# Editing a nanobody against an FRG domain-containing protein

A tryptophan on a loop marks this site on the target, an FRG domain-containing protein from Pseudomonadota. The rest of the site is largely helical and mixes hydrophobic side chains with charged ones.

Target sequence: MKTRTVTTFAEFVEEVESLSENSDLMLFRGQAKKGNLLPSIARNDPSYDSTEDEKELLKELRRMGSSILPRADMDDWELLVVAQHFGMKTRLLDWTSNPLAALFFACNDWQKGTVYVYALDAMQFLGEPKKGPFETGKTQVIRPNLNNPRIIAQHGWFTAHKFSRKTKKFVPLEKNNEIKTSVLEIKVPEEARPILLKSLERHGVSSRTLFPDLEGLCKYLNWKHANA

Starting nanobody (VHH): QVQLVETGGGLVQPGGSLRLSCTASGFSFRFYIMNWVRQAPGKGLEWLSGISEDGSGTYYVDSVKGRFTISRDNAKNTLYLQMNSLQPDDTAVYFCARLDFSMDRFKARLAYWGQGTQVTVSS

Co-folded model of the target and the binder:
């Protein structure tokens, strides 16, 4: 996996433009943790095969159907995205086609220190239309078919990961032999984070543009507070 | 390191007023949505109010609309809550909290909290 460091908005934009010259689809992910490009279900124990737990989760969502689902005829892909939206751990990892949104999520992260933007050259990994999330033999890129304002505002995409029978674990993207050469790491030093947040604000990227129902989100937090 | 320190709590009679302050340090305060949350005795956390980075958007739970006013002074790194017409039901520990955003499941969370300040409304 190749690594770059950026300290200014101009450097970041130059890097993104360089990547985009040779790619039909670039996806970006901002995070505070170096590497470990794994979905939430695998992040703490990648050696645990969660496949059957995730299938059971989808069965439970279908049973609850009319009370919480947008449509009765949702497929397993759509159900995984719904599960992710409700905060459940799934085999999906979030990406965006908007590099400035990814930079915002990295710089705004609660953790101190260096943060990271990962760029994935994604076209060759697009998923097969007719196979379900548990029926594919490899990690793949999906575009959700949902009218969620936050996904739309953030230009949301996913990688759908697989438990590898060969390695007996979920393999991080940066260590996956088929994918790792398509991933670039962009390091953002701690001191650059507020400078970049200011530049993003000037270019119309903020919490208000990425979260169009901010009042609803704030009210939702009544339910999800863990005690500090 | 991120610190949030609430002050201004105390004992007040029903119908009274208090102004809470939250002083922030260790981060660039102006880039974050800030919030007030309370916890009444024996109850869960209740989000009360939020304010956008520049102060132009303010948000309230229905039970405090018209009585509570959130504001901020970015030059002083300080968040405020003006509480009027206080009733015994408003008795709680009041926390200020910073809202952070994550790409994971396109969500936000209140990642940093103060220790809280006690507000007691009684005769």

All structures and binding effects here are computed, and none has been measured. Each round is compared with the parent sequence, the best design so far. Numbering runs sequentially along each chain and follows no antibody scheme.

## Round 1: R109L

R109L, in CDR3, leaves predicted affinity about the same. Arginine rests against target W110, and leucine does too, which suggests that this contact needs no positive charge. The parent sequence keeps R109.

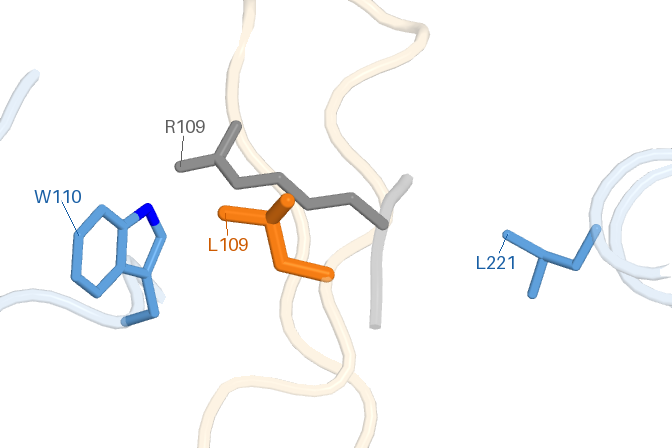
R109L near target W110 and L221, with the old side chain gray, the new one orange and target residues blue. Here and below, any dashes link polar atoms that lie close in one sampled model; the text goes by what most predictions agree on, which may be fewer bonds.

## Round 2: D104A

With D104A in CDR3, the nanobody is far less likely to bind, by the model. The aspartate forms salt bridges with target R29 and R43, despite lying near the like-charged target D94. Alanine can make neither bridge, and the variant cannot be placed reliably on the target. D104 stays.

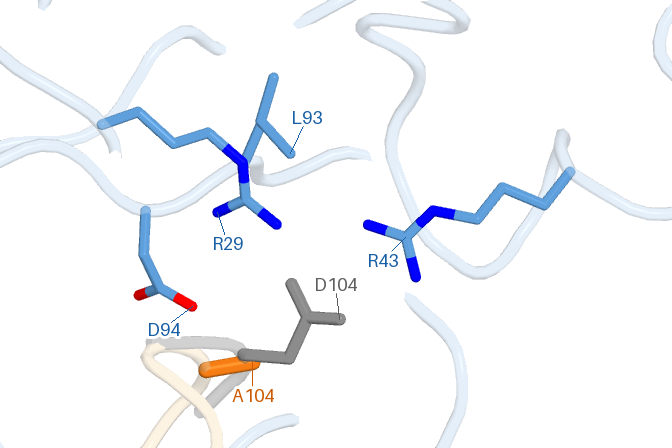
D104A beside target R29, R43 and D94.

## Round 3: R105N

R105N, in CDR3, gives higher predicted affinity. Arginine lies against target Q84 and G87, while its backbone hydrogen-bonds to target D94. Asparagine gives up G87, keeps the other contacts and adds a hydrogen bond to Q84. A short, neutral amide may suit this polar spot better than a long cation. The edit enters the parent sequence.

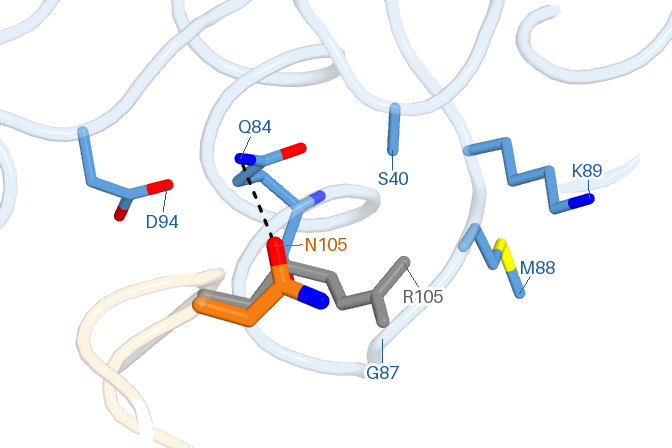
R105N with target Q84, G87 and D94.

## Round 4: M103A

Predicted affinity is much lower with the CDR3 edit M103A. Methionine fits among target R29, D94, W95, T96 and F105, whereas the alanine variant has no dependable modelled position. A lone methyl group probably leaves too much of this pocket empty. The edit is dropped.

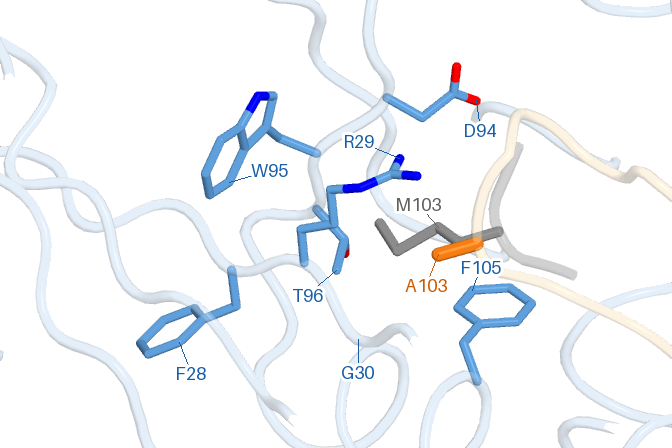
M103A among target R29, D94, W95, T96 and F105.

## Round 5: S28A+L99M+M103Q

The model rates S28A+L99M+M103Q as more likely to bind. In CDR1, residue 28 only grazes target P194 before and after. In CDR3, L99 leans on target L221, while M99 just brushes it and C218. Binder Q103 keeps methionine's contacts with target R29 and F105, trading the others for hydrogen bonds to the backbone of target F28 and G30.

Elsewhere, binder D62 gains a salt bridge with target K219, and binder F101 and F106 reach target L214 and F211, respectively. Glutamine's hydrogen bonds are a plausible source of the gain, but no edit is tested alone. All three carry forward.

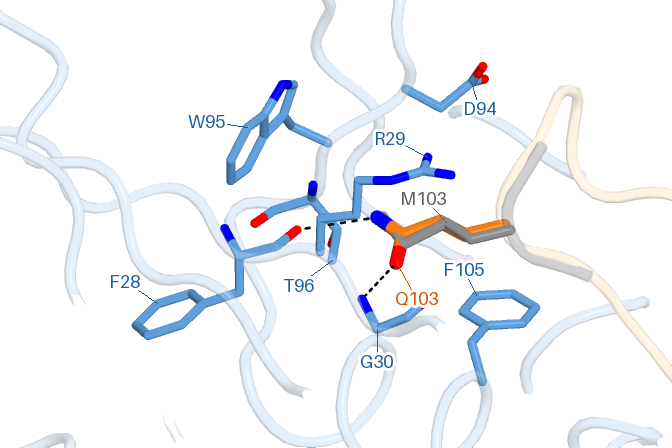
M103Q with target F28, R29, G30 and F105.

## Round 6: F101L

F101L, in CDR3, lowers predicted affinity sharply. The phenylalanine nestles among target F104, F105, S207, F211, L214 and L217. Leucine keeps the backbone hydrogen bond to target N108 but loses target F105, L214 and L217, and binder F106 parts from target F211. This mostly hydrophobic pocket seems to need the larger, flat ring, so F101 remains.

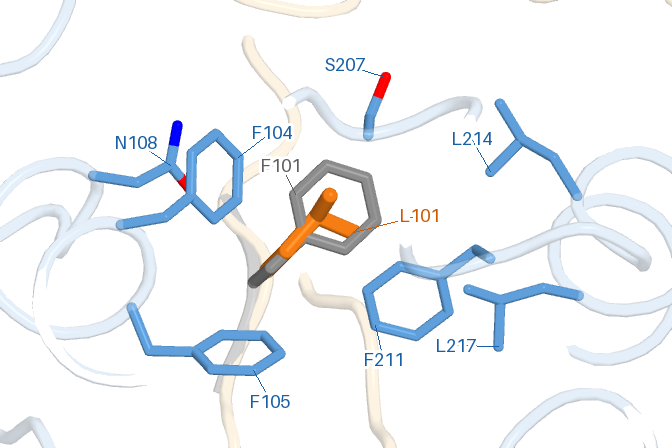
F101L among target F104, F105, F211, L214 and L217.

## Round 7: D104Y

D104Y makes binding far less likely, by the model. Tyrosine puts a bulky neutral ring where the CDR3 carboxylate pairs with target R29 and R43, and no trustworthy complex emerges. Lost charge would explain both this result and the alanine one, with crowding a possible extra cost. The parent sequence is unchanged.

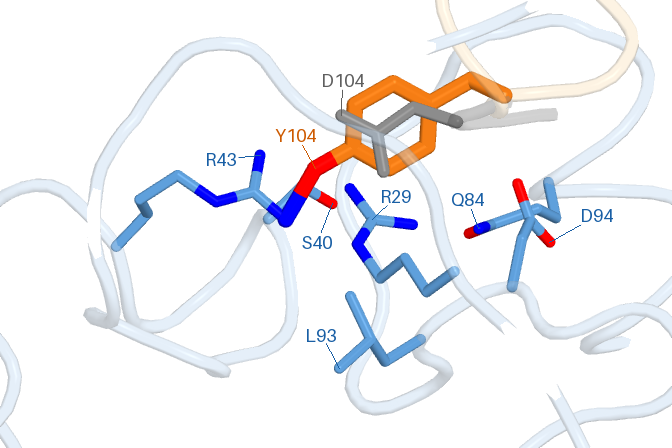
D104Y beside target R29, R43, Q84 and D94.

## Round 8: Y112I

Predicted affinity is higher with Y112I, at the end of CDR3. Tyrosine lies against target W110 and hydrogen-bonds to its backbone, while isoleucine keeps only the packing. That bond appears dispensable, though the contacts do not explain the improvement. I112 joins the parent sequence.

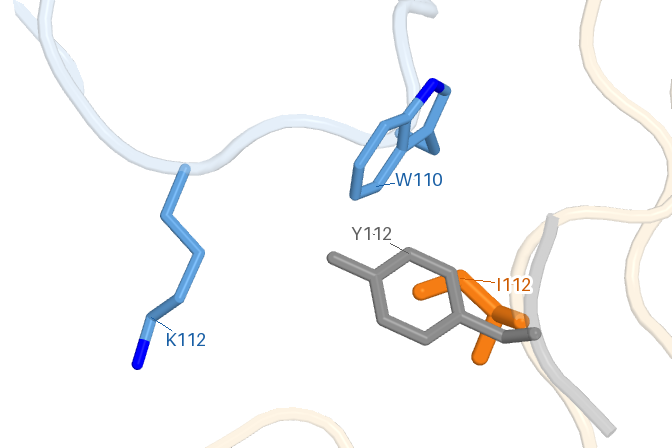
Y112I next to target W110 and K112.

## Round 9: D104Q

D104Q yields much lower predicted affinity. Glutamine hydrogen-bonds to target R29 and D94, but the salt bridges to target R29 and R43 are gone. Binder N105 also loses its hydrogen bond to the backbone of target Q84, and binder D100 draws away from target N108 and D109.

Small, aromatic and polar neutral replacements all fare poorly, which points to the negative charge as the feature that matters. D104 is retained.

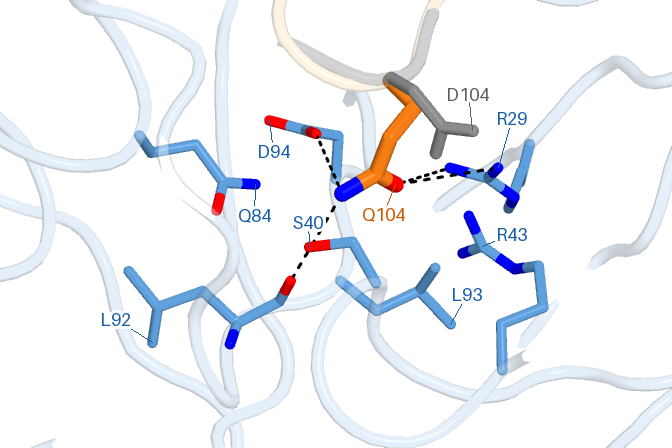
D104Q with target R29, R43 and D94.

## Round 10: E53Y+L110H+A111N

By the model, E53Y+L110H+A111N is far less likely to bind. In the parent sequence, E53 of CDR2 hydrogen-bonds to target S207, while L110 and A111 of CDR3 touch target L221 and W110, respectively. The variant's placement is too uncertain to read contacts from. Losing the glutamate or making two nonpolar contacts polar could be responsible, but the effects cannot be separated. None of the edits is kept.

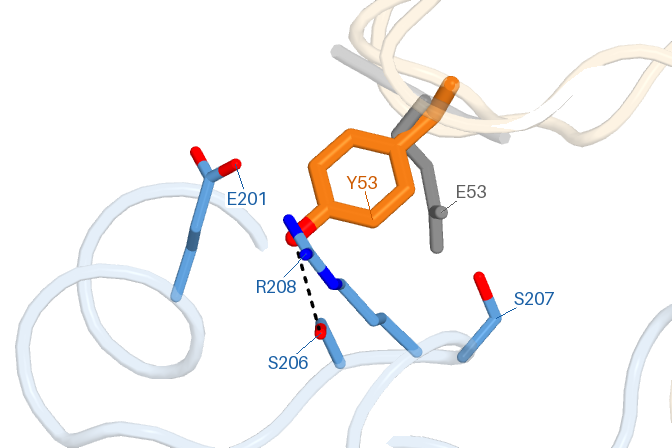
E53Y near target E201, S207 and R208.

## Round 11: D100S

D100S, in CDR3, lowers predicted affinity. Aspartate contacts target N108 and W110 and hydrogen-bonds to the W110 backbone, although it sits near the like-charged target D109. Serine touches target N108 and D109 but lets go of W110.

Binder I112 also loses target W110, and binder R109 loses a salt bridge that it makes with target D109 in the parent sequence. Framework K65 gains a bridge to target E215 but nears the positive target K219. The looser hold on the tryptophan loop seems to outweigh any relief from repulsion, and D100 stays.

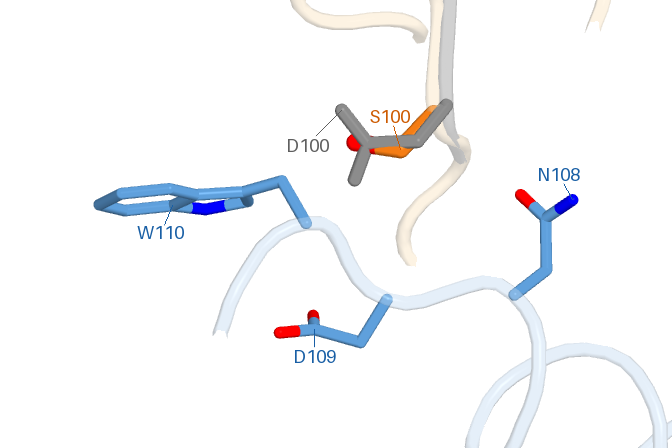
D100S beside target N108, D109 and W110.

## Round 12: F31Y+N105P+A111D

Predicted affinity falls steeply with F31Y+N105P+A111D. Beforehand, F31 of CDR1 rests on target L197 and K198, binder N105 hydrogen-bonds to target Q84 and D94, and binder A111 meets target W110. Afterward, the model finds no convincing arrangement. Proline lacks both a side-chain amide and a backbone NH, making it a reasonable suspect, but the other edits may contribute. The set is discarded.

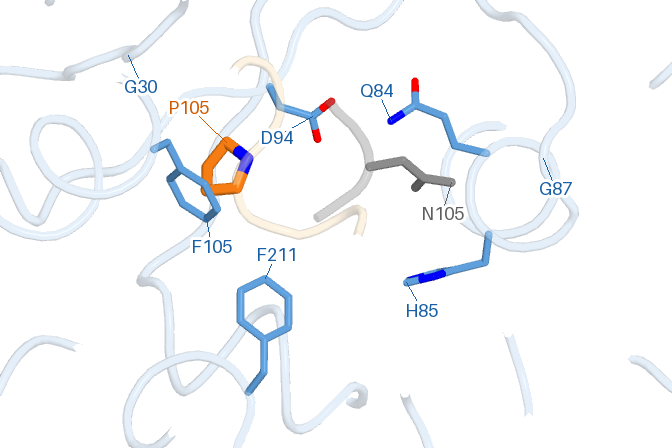
N105P, with the variant laid onto the earlier design's pose, near target Q84, H85 and D94.

## Round 13: F106N+L110V+I112R

The CDR3 combination F106N+L110V+I112R is less likely to bind, by the model. Binder F106 contacts target F105, Q154 and F211, of which asparagine keeps only F211. Binder L110 sits against target L221, while valine merely skims it and H225. Binder R112 still meets target W110, but binder D100 loses its packing there.

New contacts form from framework W47 to target L221 and H225, and from binder M99 to target L217. They apparently do not make up for the packing lost, though no single edit can be blamed. The parent sequence stands.

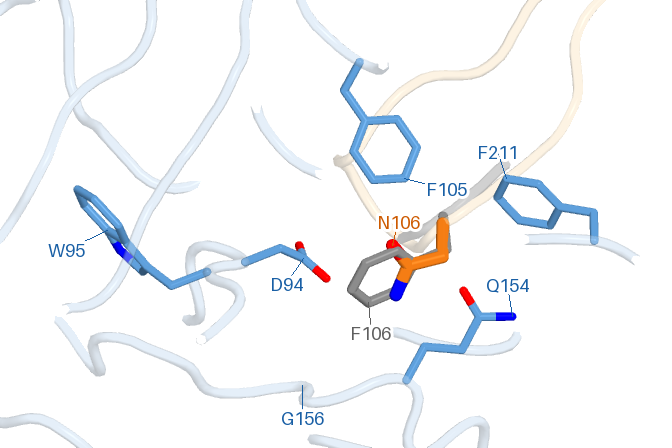
F106N among target F105, Q154 and F211.

## Round 14: G50N+Y59H+F101Y

G50N+Y59H+F101Y has much lower predicted affinity. In the parent's CDR2, G50 makes no consistent target contact and Y59 lies along target E215. Binder F101 fills the pocket lined by target F104, F105 and F211. The variant cannot be positioned with confidence. A hydroxyl may be unwelcome in that pocket, or a side chain at binder position 50 may crowd its neighbors, but neither idea is tested alone. No edit carries forward.

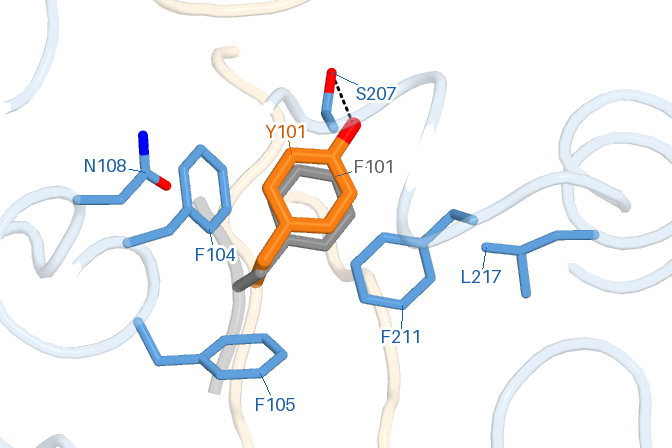
F101Y among target F104, F105, F211 and L217.

## Round 15: D54G+Y59W+D100E

With D54G+Y59W+D100E, the model makes binding far less likely. In CDR2, glycine gives up D54's faint contact with target R208, and W59 keeps target E215 while adding L214. In CDR3, E100 preserves the packing and hydrogen bond with target W110, but loses target N108 and presses against the like-charged D109. Repulsion may contribute, although these modest shifts do not explain so large a drop. The edits are dropped.

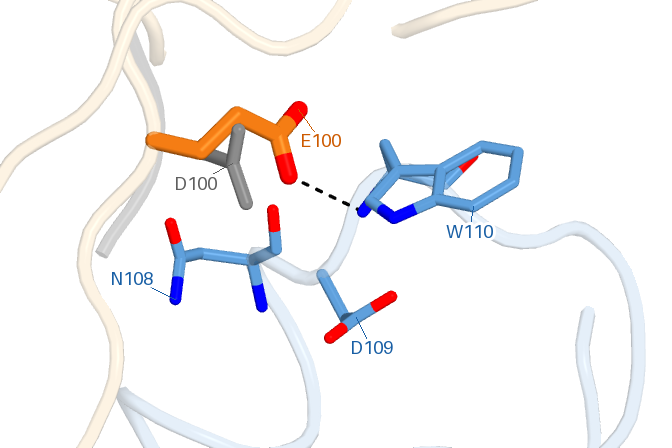
D100E beside target N108, D109 and W110.

## The final design

The best design is the parent sequence from round 8, carrying S28A+L99M+M103Q+R105N+Y112I. Its predicted affinity is far higher than that of the start, and its interface is modelled with confidence.

Final sequence: QVQLVETGGGLVQPGGSLRLSCTASGFAFRFYIMNWVRQAPGKGLEWLSGISEDGSGTYYVDSVKGRFTISRDNAKNTLYLQMNSLQPDDTAVYFCARMDFSQDNFKARLAIWGQGTQVTVSS

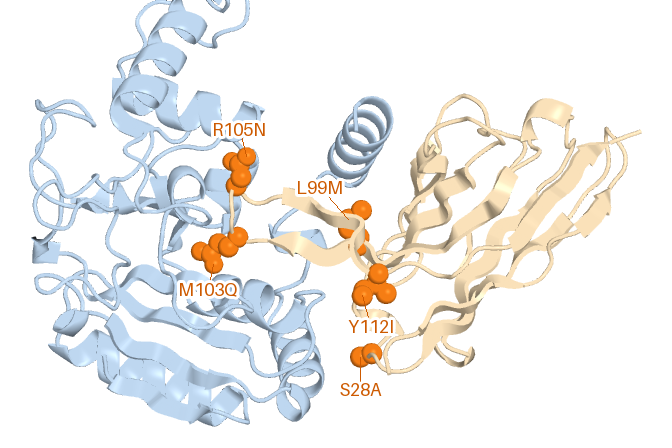
The whole final complex, with the target pale blue, the binder pale orange and side chains that differ from the start as orange spheres.

## What this target wants from a binder

The predictions favor an interface carried by CDR3. They call for aspartate at binder position 104 to pair with target R29 and R43, and phenylalanine at 101 to fill the pocket around target F104, F105 and F211. Position 103 needs a side chain with reach, either methionine or a glutamine that can bond to the target backbone. At 105, asparagine is preferred to arginine.

Around target W110, the model favors aspartate at binder position 100 and isoleucine at 112, while 109 accepts leucine in the starting design. Keeping binder F106 and L110 hydrophobic and full-sized also looks favorable, as does retaining F31, E53, Y59 and A111, but that evidence comes only from combined edits.

The changes the predictions most clearly advise against are neutralizing binder position 104, cutting 103 back to alanine and trading the ring at 101 for leucine.